# A nanobody against the helices and loops of phosphoribosyl-ATP pyrophosphatase

A surface rich in alanine and glycine offers few large side chains to grip, and charged residues among them complicate the fit. This was the problem posed by a site on phosphoribosyl-ATP pyrophosphatase, the target of a nanobody.

Target sequence: MKTFEDLFAELSAKAARRPEGSKTVAELDAGVHGIGKKVVEEAAEVWMACEYESDAEAAEEISQLLYHVQVMMIAKGMSLEDVYTHL

Starting nanobody: QVQLVESGGALVQPGGSLRLSCAASGFTIRNSIMRWYRQAPGKEREWVAGIFTKLGTISYEDSVEGRFTISRDDARNTVYLQMNSLKPEDTAVYYCAATLLSAPPMGVVYWGQGTQVTVSS

The predicted pose of the binder on its target:
């Protein structure tokens, strides 16, 4: 089962490699503004799924939000530790 | 002005070792993604290794993992590729590439001129 930490390691490695056709690389290259639009969009999907959809659909949207948050962290050069110290 | 200058390419025998250097100027490697590529005659350029310097994340192409090591010296603004257990199929021009994280447009790749590595008996 992939954890939040496993995902961060995976996305960070992908950022270091920059494989052709990667959606993660494309989103990183869009920059803070582009990533931020995705974060806001997915936050709205989480809200709607929790209001109107199944638990499985809500969990999927939450996972997508976490993905885009991690892309933002990488774009900013923020480690997991940088964020965890504020929890 | 962004510049990347590779050095260290040479002719070596199979099983030998080389250390490639990529000296960067016009930006700080600390805020970049530094990568090594190689291109063998008649083939497409292929990714070899990369480092996301700010996070310290390193990744290698499968065929070189365990034999090649990417590293950096922030004080000299230089990235290295230590190549051990060299094989004839490692023969290629090796290129350093940089993507700057803080400089728009994002995703622009800066290339060095390359350094020739030849592994032959």
């Amino acid at each position: 089962m992939k954890t939040f930490e496993d995902l961060f390691a995976e996305l960070s490695a992908k950022a270091a490699r920059r494989p052709e056709g990667s959606k993660t690389v494309a989103e990183l290259d869009a920059g803070v503004h582009g990533i931020g639009k995705k974060v806001v969009e997915e936050a709205a999907e989480v809200w709607m799924a929790c209001e109107y959809e199944s638990d499985a659909e809500a969990a999927e949207e939450i996972s997508q939000l976490l993905y885009h948050v991690q892309v933002m962290m990488i774009a900013k050069g923020m480690s997991l530790e940088d964020v965890y110290t504020h929890l | 002005q962004v510049q990347l200058v590779e050095s260290g390419g040479a002719l070596v025998q199979p099983g030998g070792s080389l250390r490639l250097s990529c000296a960067a100027s016009g930006f700080t490697i600390r805020n970049s993604i530094m990568r090594w590529y190689r291109q063998a005659p008649g083939k497409e350029r292929e990714w070899v290794a990369g480092i996301f310097t700010k996070l310290g994340t390193i990744s290698y192409e499968d065929s070189v993992e365990g034999r090649f090591t990417i590293s950096r010296d922030d004080a000299r603004n230089t990235v290295y590729l230590q190549m051990n257990s060299l094989k004839p199929e490692d023969t290629a021009v090796y290129y350093c590439a940089a993507t700057l994280l803080s400089a728009p447009p994002m995703g622009v790749v800066y290339w060095g001129q390359g350094t020739q590595v030849t592994v032959s008996s």

Initially, the binder's Ile33, Arg35, Trp47, Phe52, Thr57 and Thr99 lay along the target from Ser12 to Arg18. Binder Lys54 and Leu55 met the region around target Gly77, and binder Met106 touched target Asp29. Numbering is sequential along each chain, not by an antibody scheme.

A script chose substitutions, making each candidate from the best design so far, the working design. All structures and outcomes were computed predictions, not laboratory measurements.

## CDR3 and the CDR2 edge

The first candidate carried Pro105→Asn + Val108→Ile, at CDR3 positions with no steady target contact. In the prediction, the pair seemed to help binding greatly, and it was carried forward. Asn105 rested against target Asp29, while Ile108 made no lasting contact. Binder Arg35 gained hydrogen bonds to the backbone of target Ala15 and Ala16, and binder Trp47 to that of Ala16, although binder Lys54 lost its bond to target Lys76. These distant changes suggested that the nanobody had settled differently.

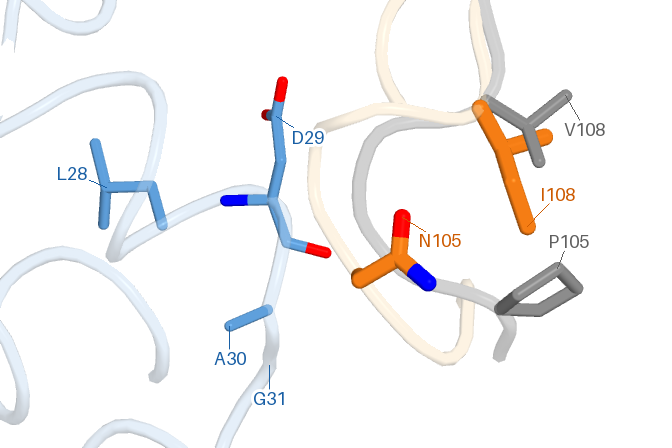
Pro105→Asn + Val108→Ile near target Leu28 to Gly31, with the old binder laid onto the new pose, old side chains gray, new ones orange and target residues blue. Throughout, dashed lines are the polar contacts of just the one model drawn; the discussion ignores those that don't recur across predictions.

Lys54→Gln + Gly107→Thr replaced a lysine that grazed target Gly77 and a glycine whose backbone hydrogen-bonded to target Asp29. Swapping them in was predicted to leave a much weaker binder. Gln54 bonded to the Gly77 backbone and Thr107 leaned on Asp29, but binder Met106 lost its backbone bond to target Leu28 and its packing against target Ile74 and Ala75. A side chain at 107 may have displaced its neighbor.

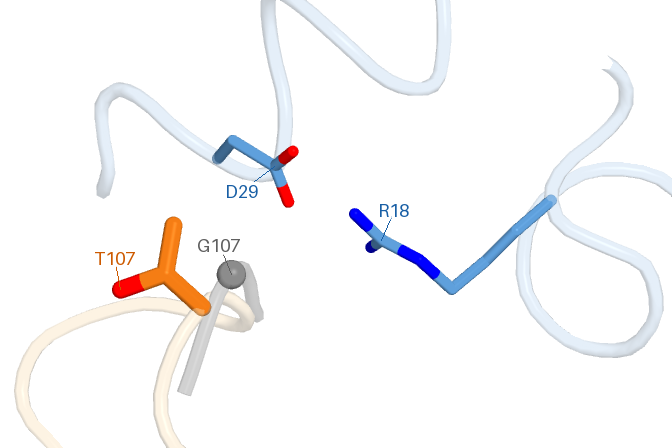
Gly107→Thr beside target Arg18 and Asp29.

## The face opposite target Ala15 and Ala16

Arg35→Trp + Gly50→Lys changed the arginine bonded to the backbone of target Ala15 and Ala16, and a glycine that just reached Ala16. Against the working design, modelled binding was far weaker. No reliable pose emerged, so lost hydrogen bonds and crowding were only plausible explanations.

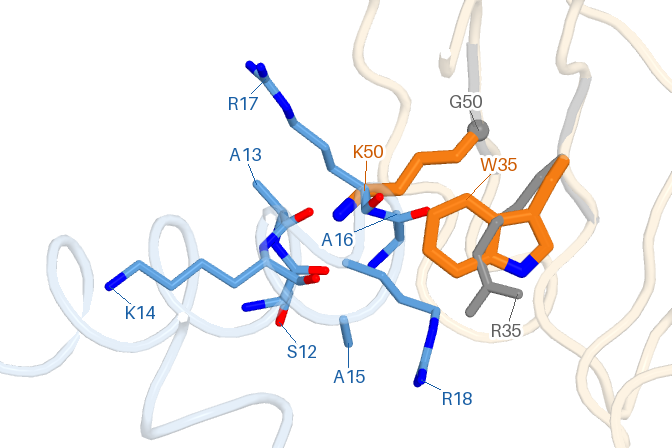
Arg35→Trp + Gly50→Lys laid onto the earlier pose, beside target Ser12 to Arg18.

Ser59→Lys + Gly107→Glu put charges in place of a serine skimming target Ala13 and Ala16 and the glycine bonded to target Asp29. They appeared to hurt predicted binding badly. The nanobody could not be placed with confidence, perhaps because Glu107 would repel Asp29.

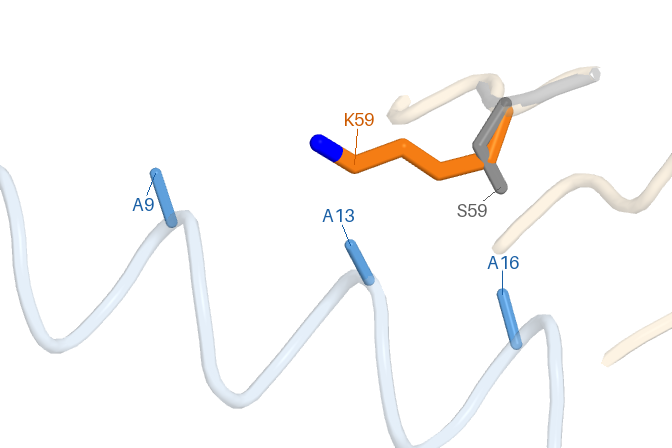
Ser59→Lys laid onto the earlier pose, near target Ala9, Ala13 and Ala16.

Phe52→Asn exchanged a CDR2 ring lying against target Ala15, Ile74 and Gly77 for an amide. This swap was expected to weaken the binder greatly. The pose became uncertain, probably because a small polar group covered this nonpolar patch poorly.

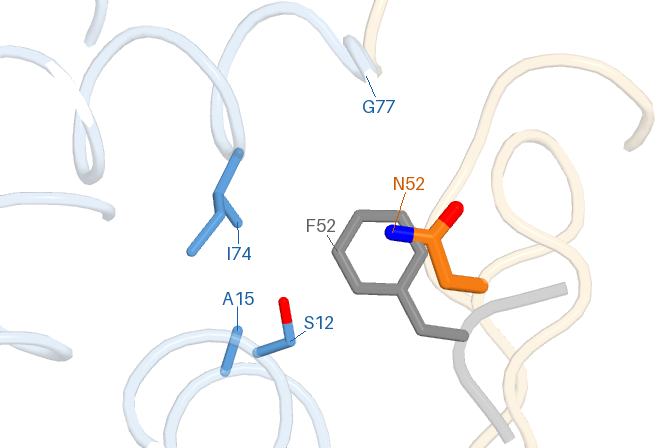
Phe52→Asn among target Ser12, Ala15, Ile74 and Gly77.

## Around target Arg18 and Asp29

In Thr53→Ile + Val109→Ile, the threonine had no steady partner and the valine only brushed target Arg18. This candidate bound more tightly in the model and became the working design. Ile109 now packed against Arg18, while Ile53 still lacked a partner. The extra carbon at 109 was the likelier cause, though neither substitution was tested alone.

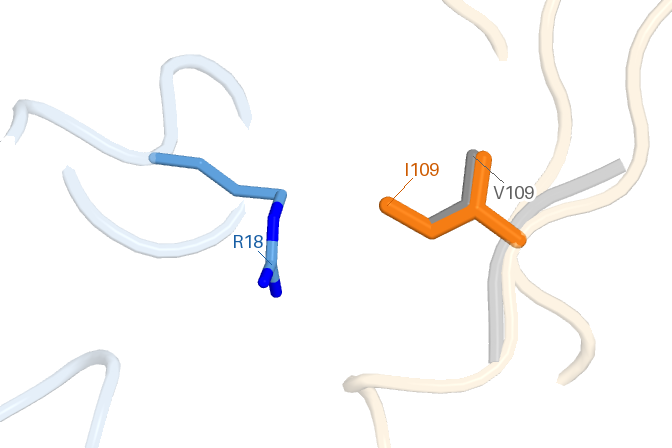
Val109→Ile beside target Arg18.

Met106→Asn altered a residue that nestled against target Leu28, Ile74 and Ala75 while its backbone bonded to target Arg18 and Leu28. The change seemed very harmful to computed binding. Asn106 instead bonded to the backbone of target Asp29 and touched Gly31, and binder Arg35 and Trp47 lost bonds to the target backbone. A new polar contact apparently could not repay the lost hydrophobic packing.

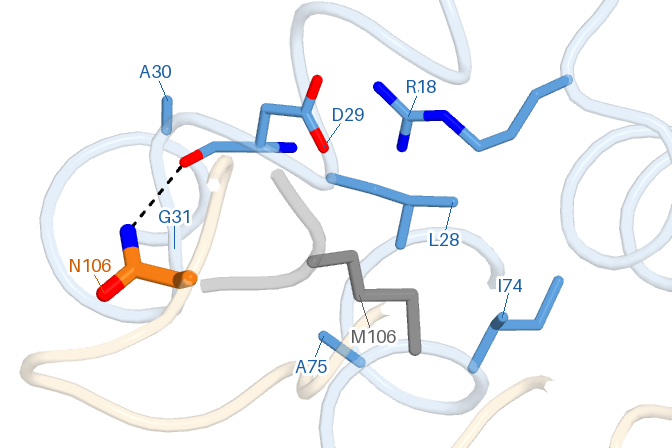
Met106→Asn with target Leu28, Asp29, Gly31, Ile74 and Ala75.

Asn105→His + Gly107→Lys changed two residues that met target Asp29. Introducing them left a weaker predicted binder. Both still contacted Asp29, but binder Met106 lost its backbone bond to target Leu28. Any attraction between lysine and aspartate may have been outweighed by a shift in the loop.

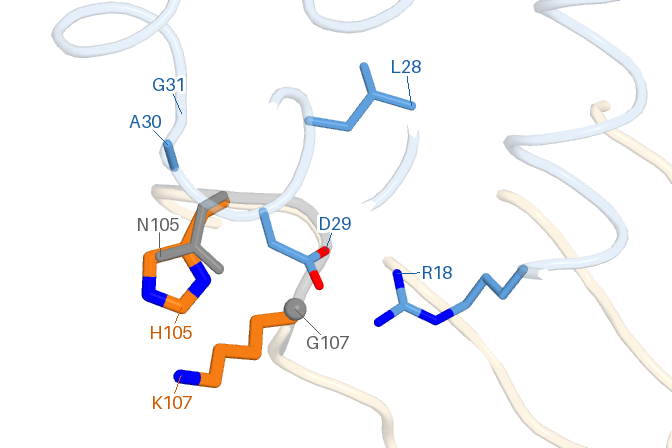
Asn105→His + Gly107→Lys near target Arg18 and Leu28 to Gly31.

## CDR2 and neighboring CDR1

Arg35→Phe + Leu55→Gly replaced the arginine bonded to target Ala15 and Ala16 and a leucine resting on target Phe8, Gly77 and Ser79. Compared with the working design, computed binding was far weaker. No dependable pose was found. Phenylalanine's ring cannot donate arginine's hydrogen bonds and glycine has no side chain to bury, so either could have been responsible.

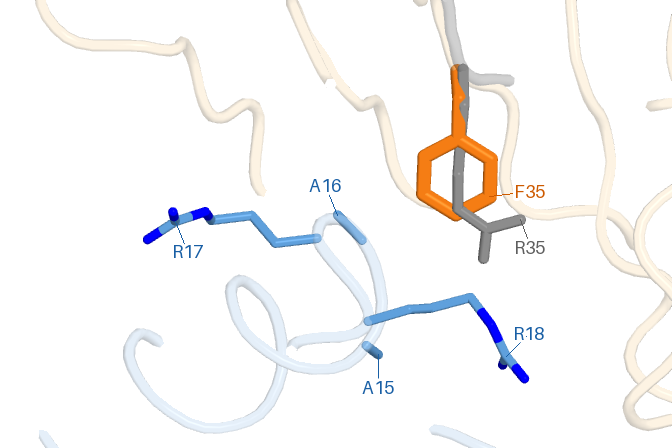
Arg35→Phe beside target Ala15 to Arg18.

Thr57→Val traded a hydroxyl for a methyl on a residue touching target Ser12 and Ala13. It seemed to matter little for predicted binding, and threonine stayed. Val57 kept only the Ser12 contact, and binder Trp47 lost its bond to target Ala16. The similar branched shape was presumably enough.

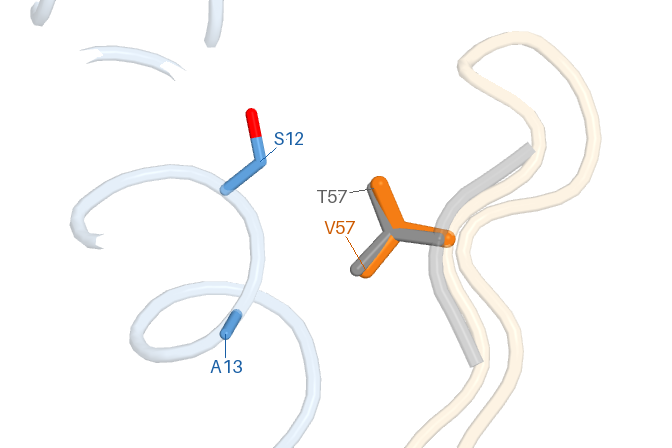
Thr57→Val beside target Ser12 and Ala13.

Phe52→Ser + Ser59→Leu changed the ring on target Ala15, Ile74 and Gly77 and the serine near target Ala13 and Ala16. The exchange was predicted to leave a much weaker binder. There was no trustworthy pose, echoing Asn52 and suggesting lost nonpolar cover, although Leu59 may have contributed.

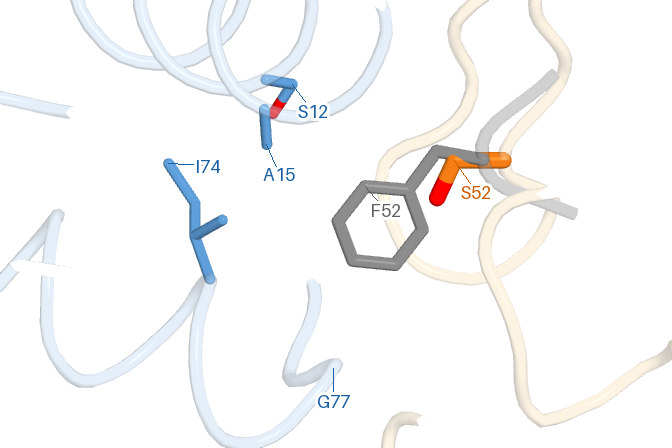
Phe52→Ser laid onto the earlier pose, among target Ser12, Ala15, Ile74 and Gly77.

Phe52→Gly removed the side chain from that same patch. Relative to the working design, modelled binding fell steeply. The pose was again unresolved. Since no polar side chain had been added, missing bulk was the likely cause.

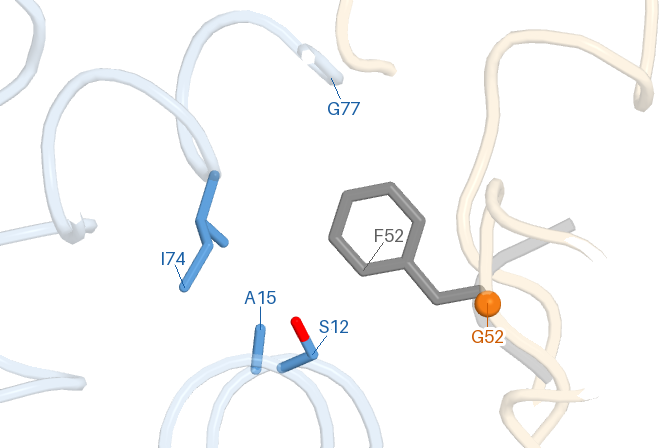
Phe52→Gly laid onto the earlier pose, among target Ser12, Ala15, Ile74 and Gly77.

## The middle of CDR3

Met106→Tyr + Ile109→Glu replaced the methionine on target Leu28, Ile74 and Ala75 and the isoleucine on target Arg18. The pair appeared to damage predicted binding severely. Tyr106 touched only target Gly31, and Glu109 found no steady partner despite carrying the opposite charge to Arg18. Binder Thr99 gained a bond to Arg18, among other new contacts, but binder Arg35 and Trp47 lost theirs to the target backbone, suggesting a shifted interface.

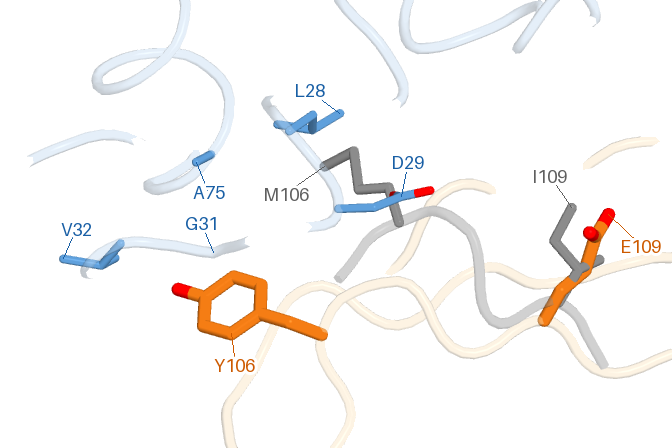
Met106→Tyr + Ile109→Glu near target Leu28, Asp29, Gly31 and Ala75, with the old binder laid onto the new pose.

Asn105→Pro restored the starting residue where asparagine touched target Asp29. Swapping it back was expected to weaken the binder greatly. Proline also touched Asp29, but binder Met106 lost its backbone bond to target Leu28. This isolated the value of Asn105, which probably allowed a loop shape that proline's ring restricted.

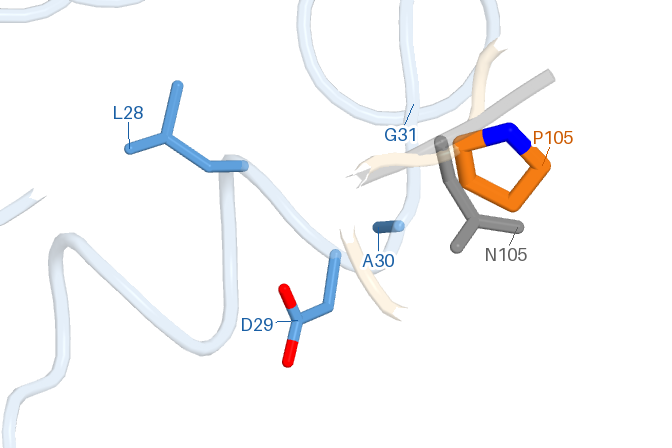
Asn105→Pro beside target Leu28 to Gly31.

## From target Gly77 across to Asp29

Leu55→Glu + Gly107→Tyr changed the leucine on target Phe8, Gly77 and Ser79 and the glycine bonded to target Asp29. Next to the working design, this candidate bound far more weakly in the model. It had no convincing pose. A charge against Phe8 or crowding in CDR3 could have explained this.

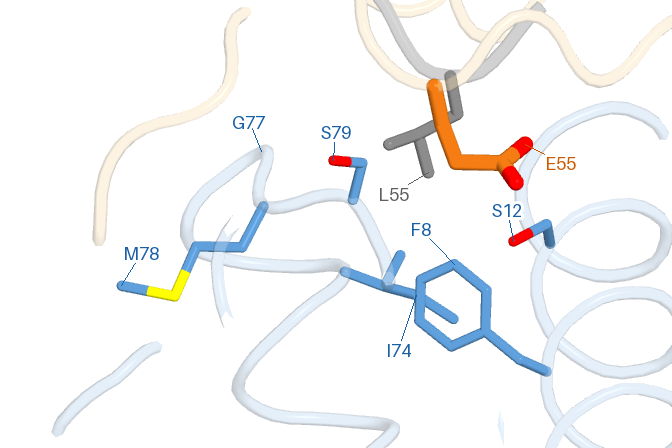
Leu55→Glu near target Phe8, Ile74 and Gly77 to Ser79.

Phe52→Ile put a branched side chain in place of the ring on target Ala15, Ile74 and Gly77. It seemed to help predicted binding and joined the working design. Ile52 and binder Trp47 packed against target Ala16, and binder Leu55 reached target Ile74 and Met78, while binder Ile33, Thr57 and Asn105 gave up contacts. Isoleucine perhaps preserved nonpolar bulk while letting Leu55 settle closer.

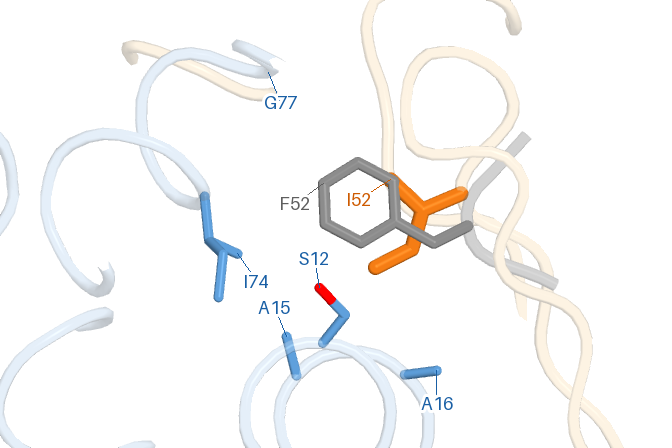
Phe52→Ile among target Ser12, Ala15, Ala16, Ile74 and Gly77.

Arg35→Glu + Pro104→Met replaced the backbone-bonding arginine, which lay close to the like charge of target Arg18, and a proline grazing target Asp29 to Gly31. These swaps left a far weaker predicted binder. No pose was reliable. The arginine's hydrogen bonds may have been worth more than charge complementarity, though Met104 could have shared the blame.

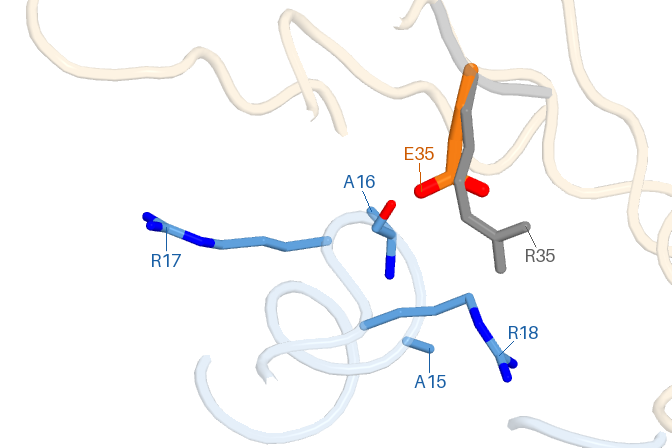
Arg35→Glu laid onto the earlier pose, beside target Ala15 to Arg18.

## The whole interface

The best design carried Phe52→Ile + Thr53→Ile + Pro105→Asn + Val108→Ile + Val109→Ile. Its interface was confidently modelled, and its predicted binding was far better than at the start.

Final sequence: QVQLVESGGALVQPGGSLRLSCAASGFTIRNSIMRWYRQAPGKEREWVAGIIIKLGTISYEDSVEGRFTISRDDARNTVYLQMNSLKPEDTAVYYCAATLLSAPNMGIIYWGQGTQVTVSS

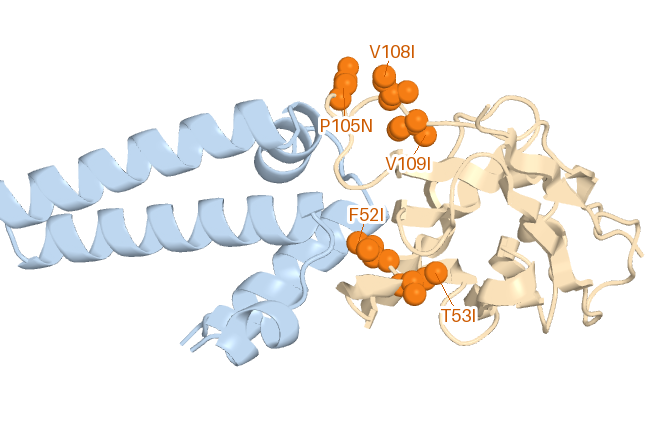
The final complex, with the target pale blue, the binder pale orange and side chains that differ from the start as orange spheres.

The predictions favored hydrogen bonds to the target's backbone, flanked by nonpolar packing. Binder Arg35 and Trp47 supplied such bonds around target Ala15 and Ala16. Binder position 52 called for a substantial hydrophobic side chain, with isoleucine ahead of phenylalanine. Nearby, binder Leu55 covered target Phe8, Ile74 and Gly77 to Ser79, and position 57 accepted threonine or valine.

In CDR3, the predictions favored asparagine over proline at 105, methionine at 106 and probably isoleucine at 109. Met106 finally lay against target Asp29 and Ala75, with its backbone bonded to Asp29, so the earlier bond to target Leu28 was not indispensable. Binder Ser102, never varied, bonded to target Ala75 and Lys76.

The clearest things to avoid were small or polar residues at 52, proline at 105 and asparagine at 106. Replacing binder Arg35, Leu55 or Gly107 was always disfavored too, although each was changed only alongside another residue. No candidate that offered an opposite charge to target Arg18 or Asp29 improved predicted binding.